A tryptophan lies on a strand in the middle of this site, with aromatic neighbours to one side and polar and charged residues to the other. It belongs to the capsule assembly protein Wzi from Candidatus Thermokryptus mobilis, our target for an 82-residue minibinder.

Target sequence: MVYADLSFYPVKNLNFYGEFLIDDWQVSRQTKGDLEPNEYGFIVGLRYADLFKFLNVFGSQIQIEYTQVRNRTYNVADNRGYQKYLRFRRPIGHRLGNNFQSFELWISQWLFPGGGYRNSLNLTLNYKFVERGEGGIEKPFDEPWMAPEVTVEKGYKEKFPYGVVETTHRFGLNVFYFYSKNFNINFELYFSTYRNYKNQLGERHREFSFRIWFFFNFDKWYR

Starting binder: SEEEYIEDMLDNGDVSPFTVLQALMDYVMEKMLEGDPDARDEVREILKRAREYFQEHRDEIGEYYEFVKEIIDNFEDYVELN

A model of the two together, with the target as the first chain:
Amino acid sequence: MVYADLSFYPVKNLNFYGEFLIDDWQVSRQTKGDLEPNEYGFIVGLRYADLFKFLNVFGSQIQIEYTQVRNRTYNVADNRGYQKYLRFRRPIGHRLGNNFQSFELWISQWLFPGGGYRNSLNLTLNYKFVERGEGGIEKPFDEPWMAPEVTVEKGYKEKFPYGVVETTHRFGLNVFYFYSKNFNINFELYFSTYRNYKNQLGERHREFSFRIWFFFNFDKWYR
Amino acid sequence: SEEEYIEDMLDNGDVSPFTVLQALMDYVMEKMLEGDPDARDEVREILKRAREYFQEHRDEIGEYYEFVKEIIDNFEDYVELN
Repeated sequence: MVYADLSFYPVKNLNFYGEFLIDDWQVSRQTKGDLEPNEYGFIVGLRYADLFKFLNVFGSQIQIEYTQVRNRTYNVADNRGYQKYLRFRRPIGHRLGNNFQSFELWISQWLFPGGGYRNSLNLTLNYKFVERGEGGIEKPFDEPWMAPEVTVEKGYKEKFPYGVVETTHRFGLNVFYFYSKNFNINFELYFSTYRNYKNQLGERHREFSFRIWFFFNFDKWYR
Repeated sequence: SEEEYIEDMLDNGDVSPFTVLQALMDYVMEKMLEGDPDARDEVREILKRAREYFQEHRDEIGEYYEFVKEIIDNFEDYVELN
């Protein structure tokens, strides 16, 4: 297994970042066992601050991220499921597992109508596209390249993502509202559409969700 | 992770302080929702580093410095009182 990460700021307000993991890589093709597909994942992304500065609007940010994790990455040959590499608090496969690709976009803006804490806002728009194949971290390890019809001369290829691909489009809005030091509100709204929902060919599904969090700091009142 | 992002910006970043503030807010939100009591010292250290960062970049923040300071103060109070 090989891991690398990068982050750099080539100019002010622009950040490029990436994470790369190679779990298993076949360099030889002398036996059928050597035809096992490579197991790797990566994240690449960028952040750009003050996107709307040309309109005298400060406090914006755009973030774009692409993620790919190949089938069987993190998979082990046993029946108890998957062992994960948790080098990061949110590793590549922490929430999505393997056998997927995704694209995510965030656009956010700070607003200061009163010039201070009270009534300030952070608004974030989010879009996420996910293609998720069958299986995942918990699926038992298989070896389709060992099938009798597969030969070293012909090789072995499989589709990515493997299996019936679930396609997700998610649109999100988040608002963090700063009312006072003792009381703040976060509002979150999501709308998602699914094709081949739960990897079932032809199944369609739509979800709406909203969440409201209230953040209280009561201990200041009784000091 | 949100922690990795905020740490990278605090150590190596050359971005608008409002982008760093966004990363900090996302980090604190994540930790508050997780509710892990063992993460307090970690959150406290990040908030300390963030306060130093914003103080060092006060001129760039300009008229909004008091807003930034108040946000950090509120997050520190939350972590201390939990």

That tryptophan is W110, and the binder's second and fourth helices lie against it and its aromatic neighbours. Every structure and binding effect here is computed, not measured.

## Trial 1: Y5A/S16H/L21R/L33V

Checked in silico, Y5A/S16H/L21R/L33V looks like a major downgrade. No reliable pose emerges. In the starting binder, Y5 rests on target Y17 and R47, S16 hydrogen-bonds to target N13, and L21 and L33 cover target W110 and W213. Trimming that packing while adding a charge beside W110 could hurt, but the four effects are inseparable.

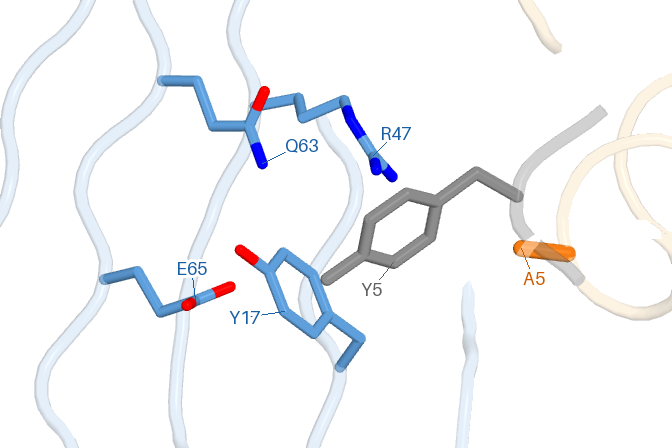
Y5A, overlaid on the earlier pose, with the old side chain gray, the new orange, and target Y17, R47, Q63 and E65 blue. In every panel, a dashed line is a polar contact in that particular model; the text follows the consensus of the predictions, so the two can differ.

## Trial 2: M9W/F67I

Bearing M9W/F67I, the binder is predicted to bind less strongly. W9 keeps methionine's contact with target R47 and adds Y9 and N15, while I67 gives up target W110, Y117 and S120 and picks up F178. The binder shifts, breaking the salt bridge from its D14 to target K12, perhaps to accommodate the bulky indole.

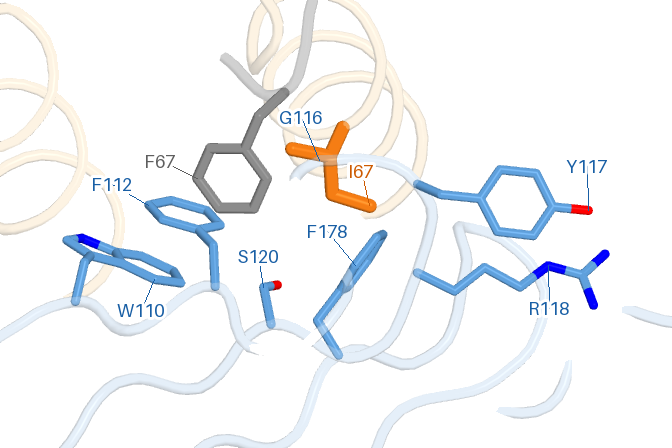
F67I beside target W110, F112, G116, Y117 and F178.

## Trial 3: Y64N/F67V

The computed verdict on Y64N/F67V is an improved binder. N64 still touches target F112, and V67 keeps target F112 and G116 while releasing W110, Y117 and S120. Binder F75 now reaches target F178, so smaller side chains may let helix 4 settle better. Both swaps carry forward.

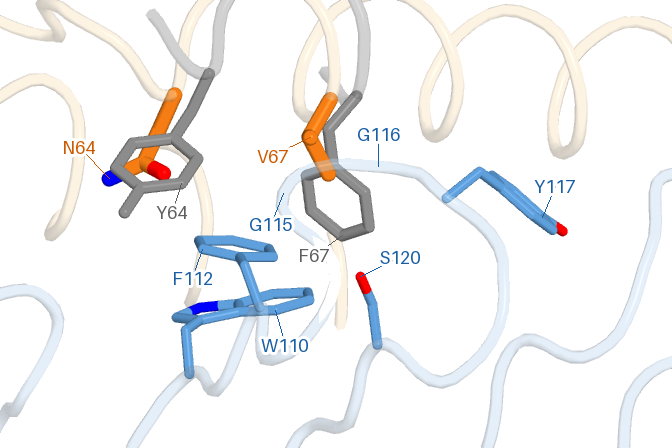
Y64N/F67V near target W110, F112, G116 and Y117.

## Trial 4: E30I/V67Y

My read on E30I/V67Y is a large predicted loss in affinity against the best design so far. The binder finds no convincing placement. Its E30 had no stable partner, whereas V67 sat against target F112 and G116. I suspect tyrosine crowds that loop, though removing glutamate's charge may also matter.

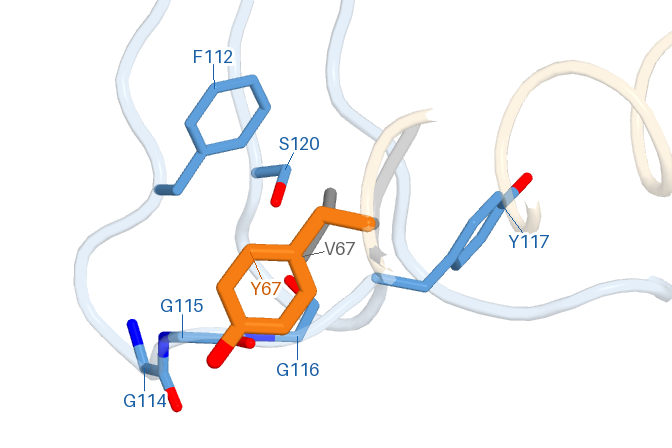
V67Y, overlaid on the earlier pose, beside target F112, G116 and Y117.

## Trial 5: L21Y/Y78R

The bottom line on L21Y/Y78R is much poorer predicted binding. Binder L21 lay on target W110, and binder Y78 on target F215. With no dependable new pose, I can only infer that these aromatic surfaces resist extra bulk at the first position, charge at the second, or both.

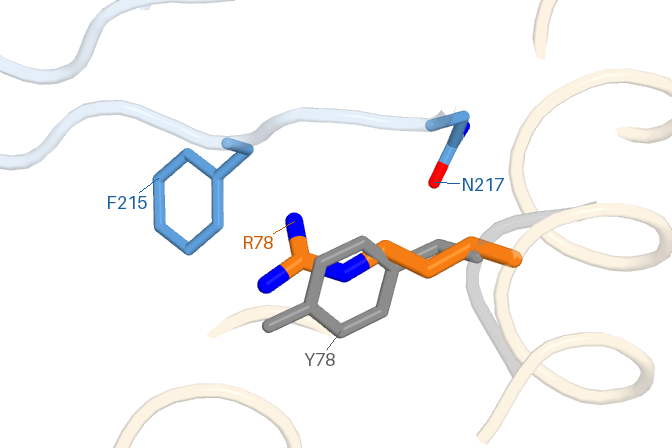
Y78R, overlaid on the earlier pose, beside target F215 and N217.

## Trial 6: T19F/Q22L

In silico, T19F/Q22L looks like a severe downgrade. Where T19 grazed target A49 and Q61, phenylalanine spreads across a patch including Y9, N15 and R47, and the binder moves. L22 cannot make glutamine's hydrogen bonds to target S108 and N122. The added packing apparently fails to repay the displacement and lost polar bonds.

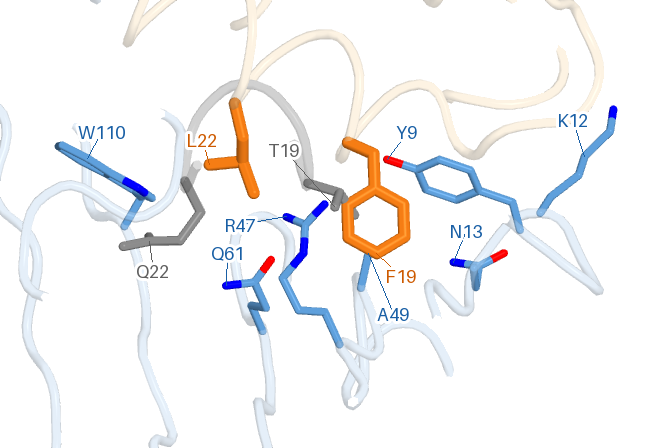
T19F/Q22L among target Y9, R47, A49, Q61 and W110.

## Trial 7: D26M/E60A

With D26M/E60A, the binder is expected to bind far less strongly. D26 had leaned on target F88, and E60 had formed a salt bridge with target K12. Losing that bridge is a plausible cause, but the new pose is too uncertain to tell.

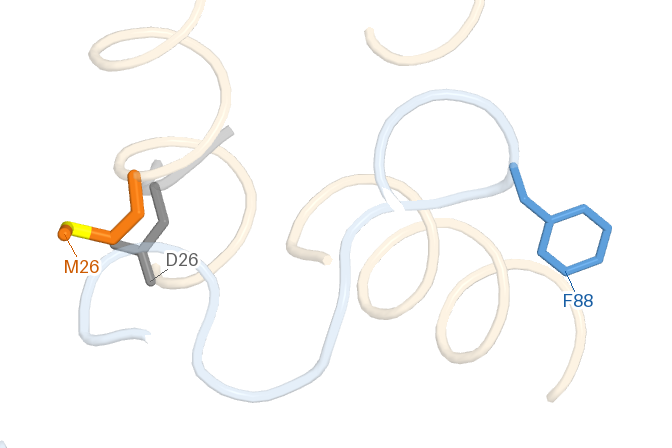
D26M beside target F88.

## Trial 8: E2R/E4R/D36T/E63K

For E2R/E4R/D36T/E63K, the modelled verdict is an improved binder. Neither E2 nor E4 had a firm hold. Now R2 lies along target Q63, W106 and T124, R4 forms salt bridges with target E19 and E65, and both make backbone hydrogen bonds with target R47. Binder S1 adds backbone bonds with target Q63 and E65.

T36 and K63 make no lasting contact, so the arginines probably matter most, with R4 complementing an acidic patch. All four swaps carry forward.

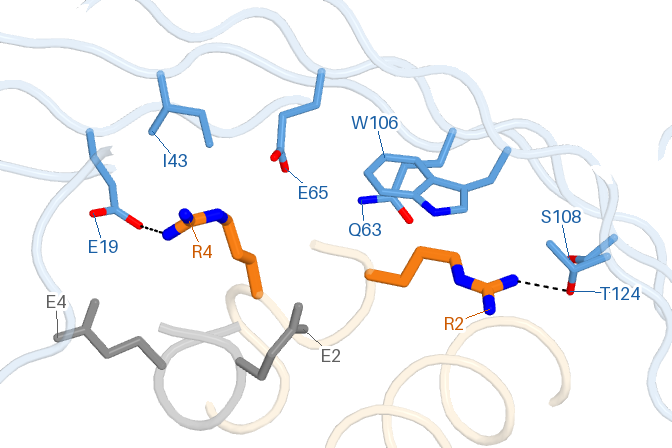
E2R/E4R, with the old binder overlaid on the new pose, near target E19, Q63, E65, W106 and T124.

## Trial 9: D14K/V15T

I read D14K/V15T as probably no real difference in predicted affinity. K14 loses the salt bridge to target K12 but keeps the backbone pairing with N13, suggesting that this bridge is dispensable. T15 trades valine's packing for a hydrogen bond to target Y9. Binder S1 and R2 lose backbone bonds, while binder Y5 gains target R47. Neither swap is kept.

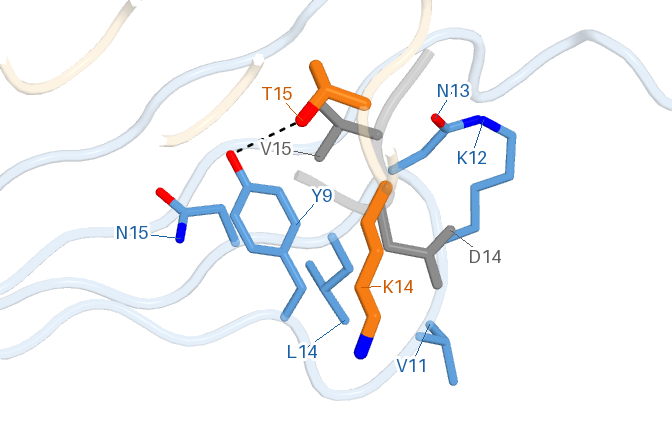
D14K/V15T beside target Y9, K12 and N13.

## Trial 10: R4E/E60P

R4E/E60P comes down to far poorer computed binding. No credible pose remains. Glutamate at binder position 4 would face the like charges of target E19 and E65, while proline removes the bridge to target K12 and may distort helix 3. Either could be enough.

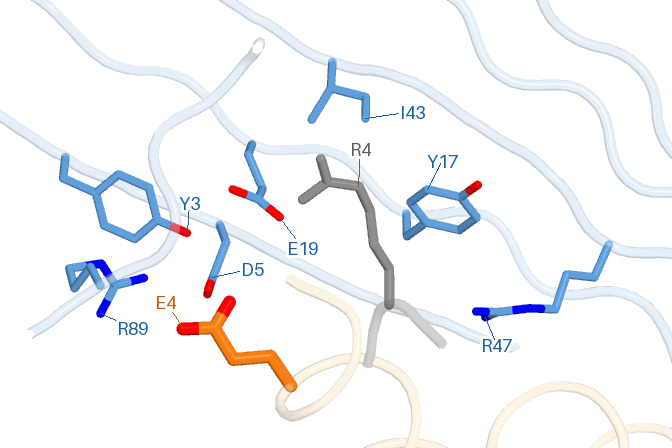
R4E, overlaid on the earlier pose, near target D5, Y17, E19 and R47.

## Trial 11: D8E/V15A

Modelled together, D8E/V15A looks like a steep downgrade. The longer E8 keeps a hydrogen bond to target S7 but loses the one to Y9. A15 still touches target Y9 but lets go of K12 and N13. This corner seems sensitive to side-chain size, although either swap could be responsible.

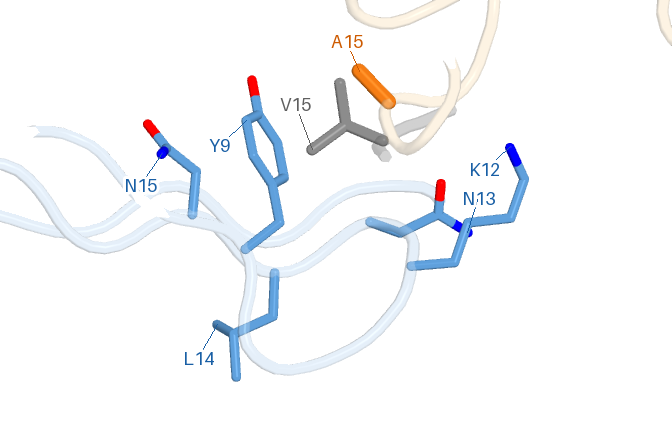
V15A beside target Y9, K12 and N13.

## Trial 12: S1D/V15T

Carrying S1D/V15T, the binder is predicted to bind much more weakly. D1 loses serine's backbone bonds with target Q63 and E65, and T15 retains only target Y9. Since V15T is tolerated alongside D14K, I suspect the aspartate, which target E65 could repel.

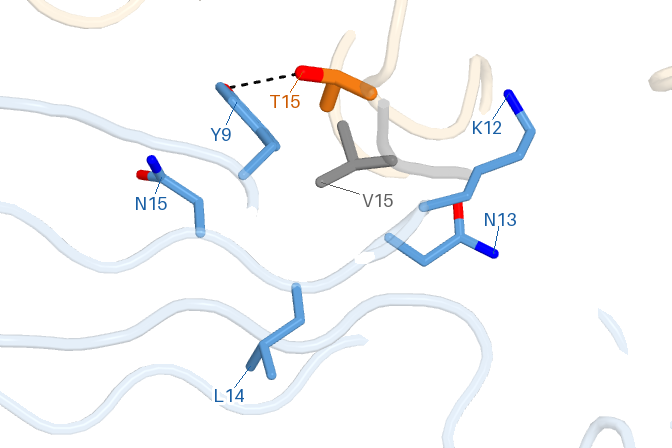
V15T near target Y9, K12, N13 and N15.

## Trial 13: E3Y/S16R/T19W/E30Q

The predicted verdict on E3Y/S16R/T19W/E30Q is an impaired binder. Replacing E3 and E30 removes their salt bridges to target R90. R16 turns serine's hydrogen bond with target D50 into a salt bridge, but approaches the target's positive K53. W19 keeps target Q61 and extends toward Y9 and R47. The poorer charge pairing may outweigh that packing.

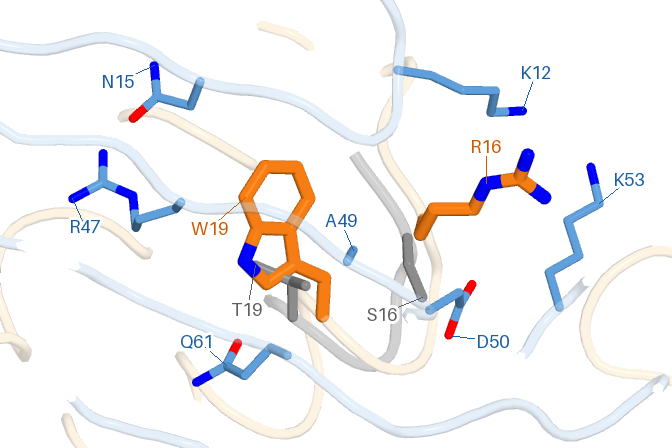
S16R/T19W among target K12, R47, D50, K53 and Q61.

## Trial 14: R2Y/F75Y

My reading of R2Y/F75Y is a large drop in computed affinity. Y2 abandons arginine's seat on target Q63, W106 and T124 and merely brushes R47. Y75 loses target F178, and the binder shifts. The added hydroxyl may suit that nonpolar patch poorly, but I cannot separate the swaps.

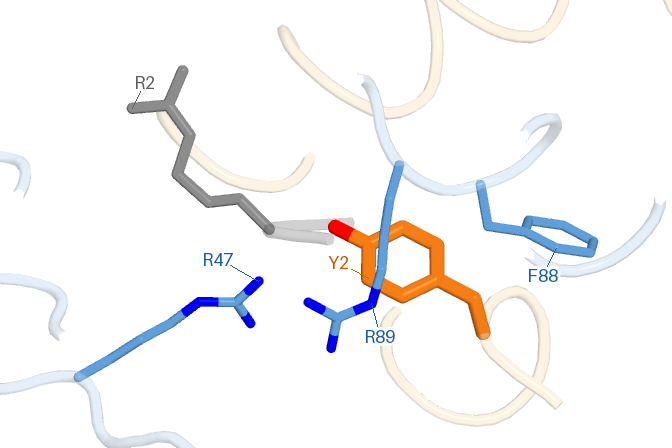
R2Y, with the old binder overlaid on the new pose, near target R47, F88 and R89.

## Trial 15: V15R/E34A

The upshot of V15R/E34A is much poorer modelled binding. R15 still contacts target Y9 and K12 but loses N13, and E34 had only skimmed target R90. Arginine beside a lysine may be unfavorable, but the contacts hardly explain so large a fall.

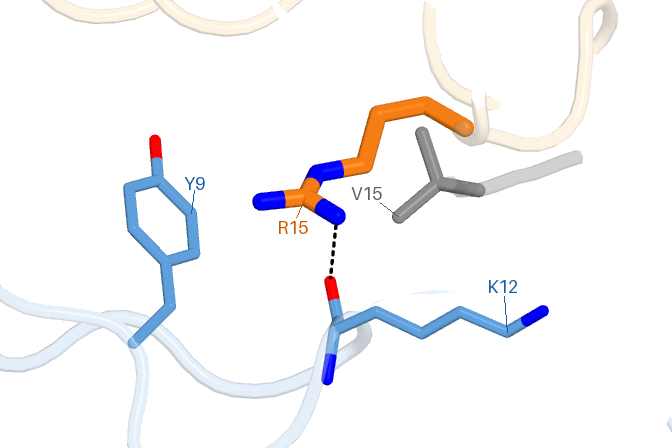
V15R, with the old binder overlaid on the new pose, beside target Y9 and K12.

## Trial 16: R2S/Y5H

Checked computationally, R2S/Y5H looks like a wash. S2 loses all of arginine's contacts. H5 keeps target Y17 and exchanges D5, S7, G18 and E19 for packing and a hydrogen bond with R47. Either histidine compensates, or binder R2 matters less than its contacts suggest. The best design so far stands.

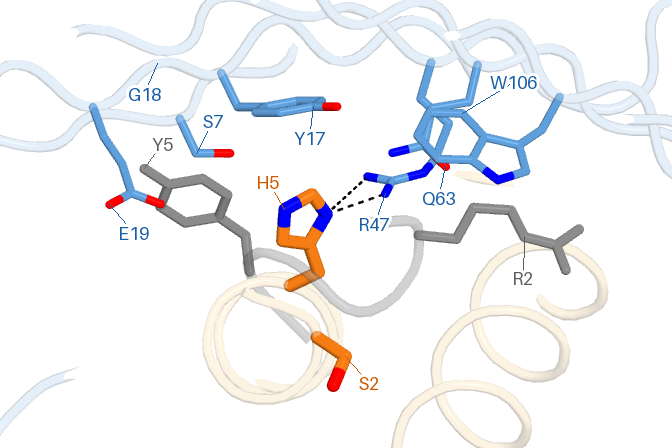
R2S/Y5H near target Y17, E19, R47, Q63 and W106.

## Trial 17: D14N/N74M

Bearing D14N/N74M, the binder is predicted to bind more strongly. N14 gives up the bridge to target K12 but preserves the backbone pairing with N13. M74 exchanges hydrogen bonds to target Y117 and N184 for packing against F176, F178, K181 and N184. A flexible nonpolar chain plausibly suits those phenylalanines, though neither swap is tested alone. Both are kept.

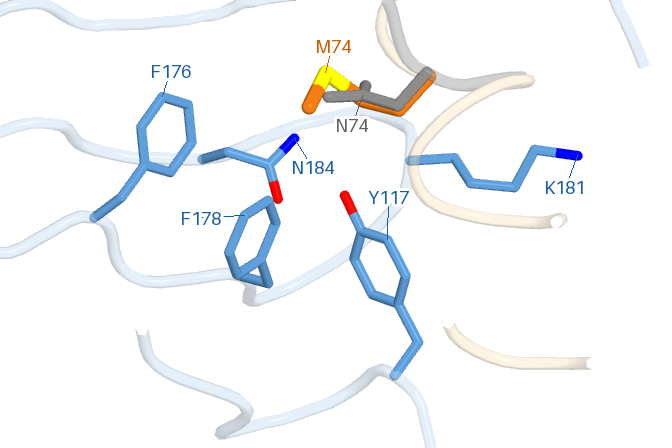
N74M among target Y117, F176, F178, K181 and N184.

## The resulting design

The best design overall carries E2R/E4R/D14N/D36T/E63K/Y64N/F67V/N74M and is predicted to be far better than the start.

Final sequence: SRERYIEDMLDNGNVSPFTVLQALMDYVMEKMLEGTPDARDEVREILKRAREYFQEHRDEIGKNYEVVKEIIDMFEDYVELN

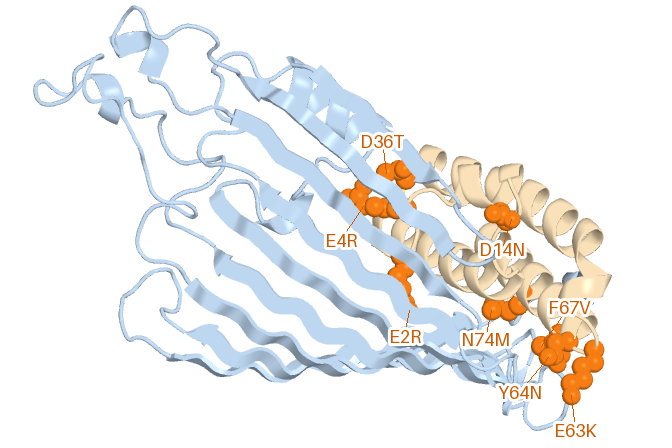
The final complex, with the target pale blue, the binder pale orange, and side chains that differ from the start as orange spheres.

On the aromatic side, the predictions favor nonpolar cover: binder F18, L21 and M25 around target W110, a compact V67 against target F112, and binder M29, M74, F75 and Y78 across target F176, F178 and F215.

On the polar side, they favor arginine at binder position 4 facing target E19 and E65, and binder glutamates at 3, 30 and 60 facing target R90 and K12. The best design also retains hydrogen bonds from binder D8 and Q22, and small branched residues at 15 and 19. Binder position 14 seems to need its backbone bond more than its charge.

Because every swap comes in company, the warnings are inferences. The predictions disfavor acids at binder positions 1 and 4, large side chains at 15, 19 and 21, and added polarity at 75 or charge at 78.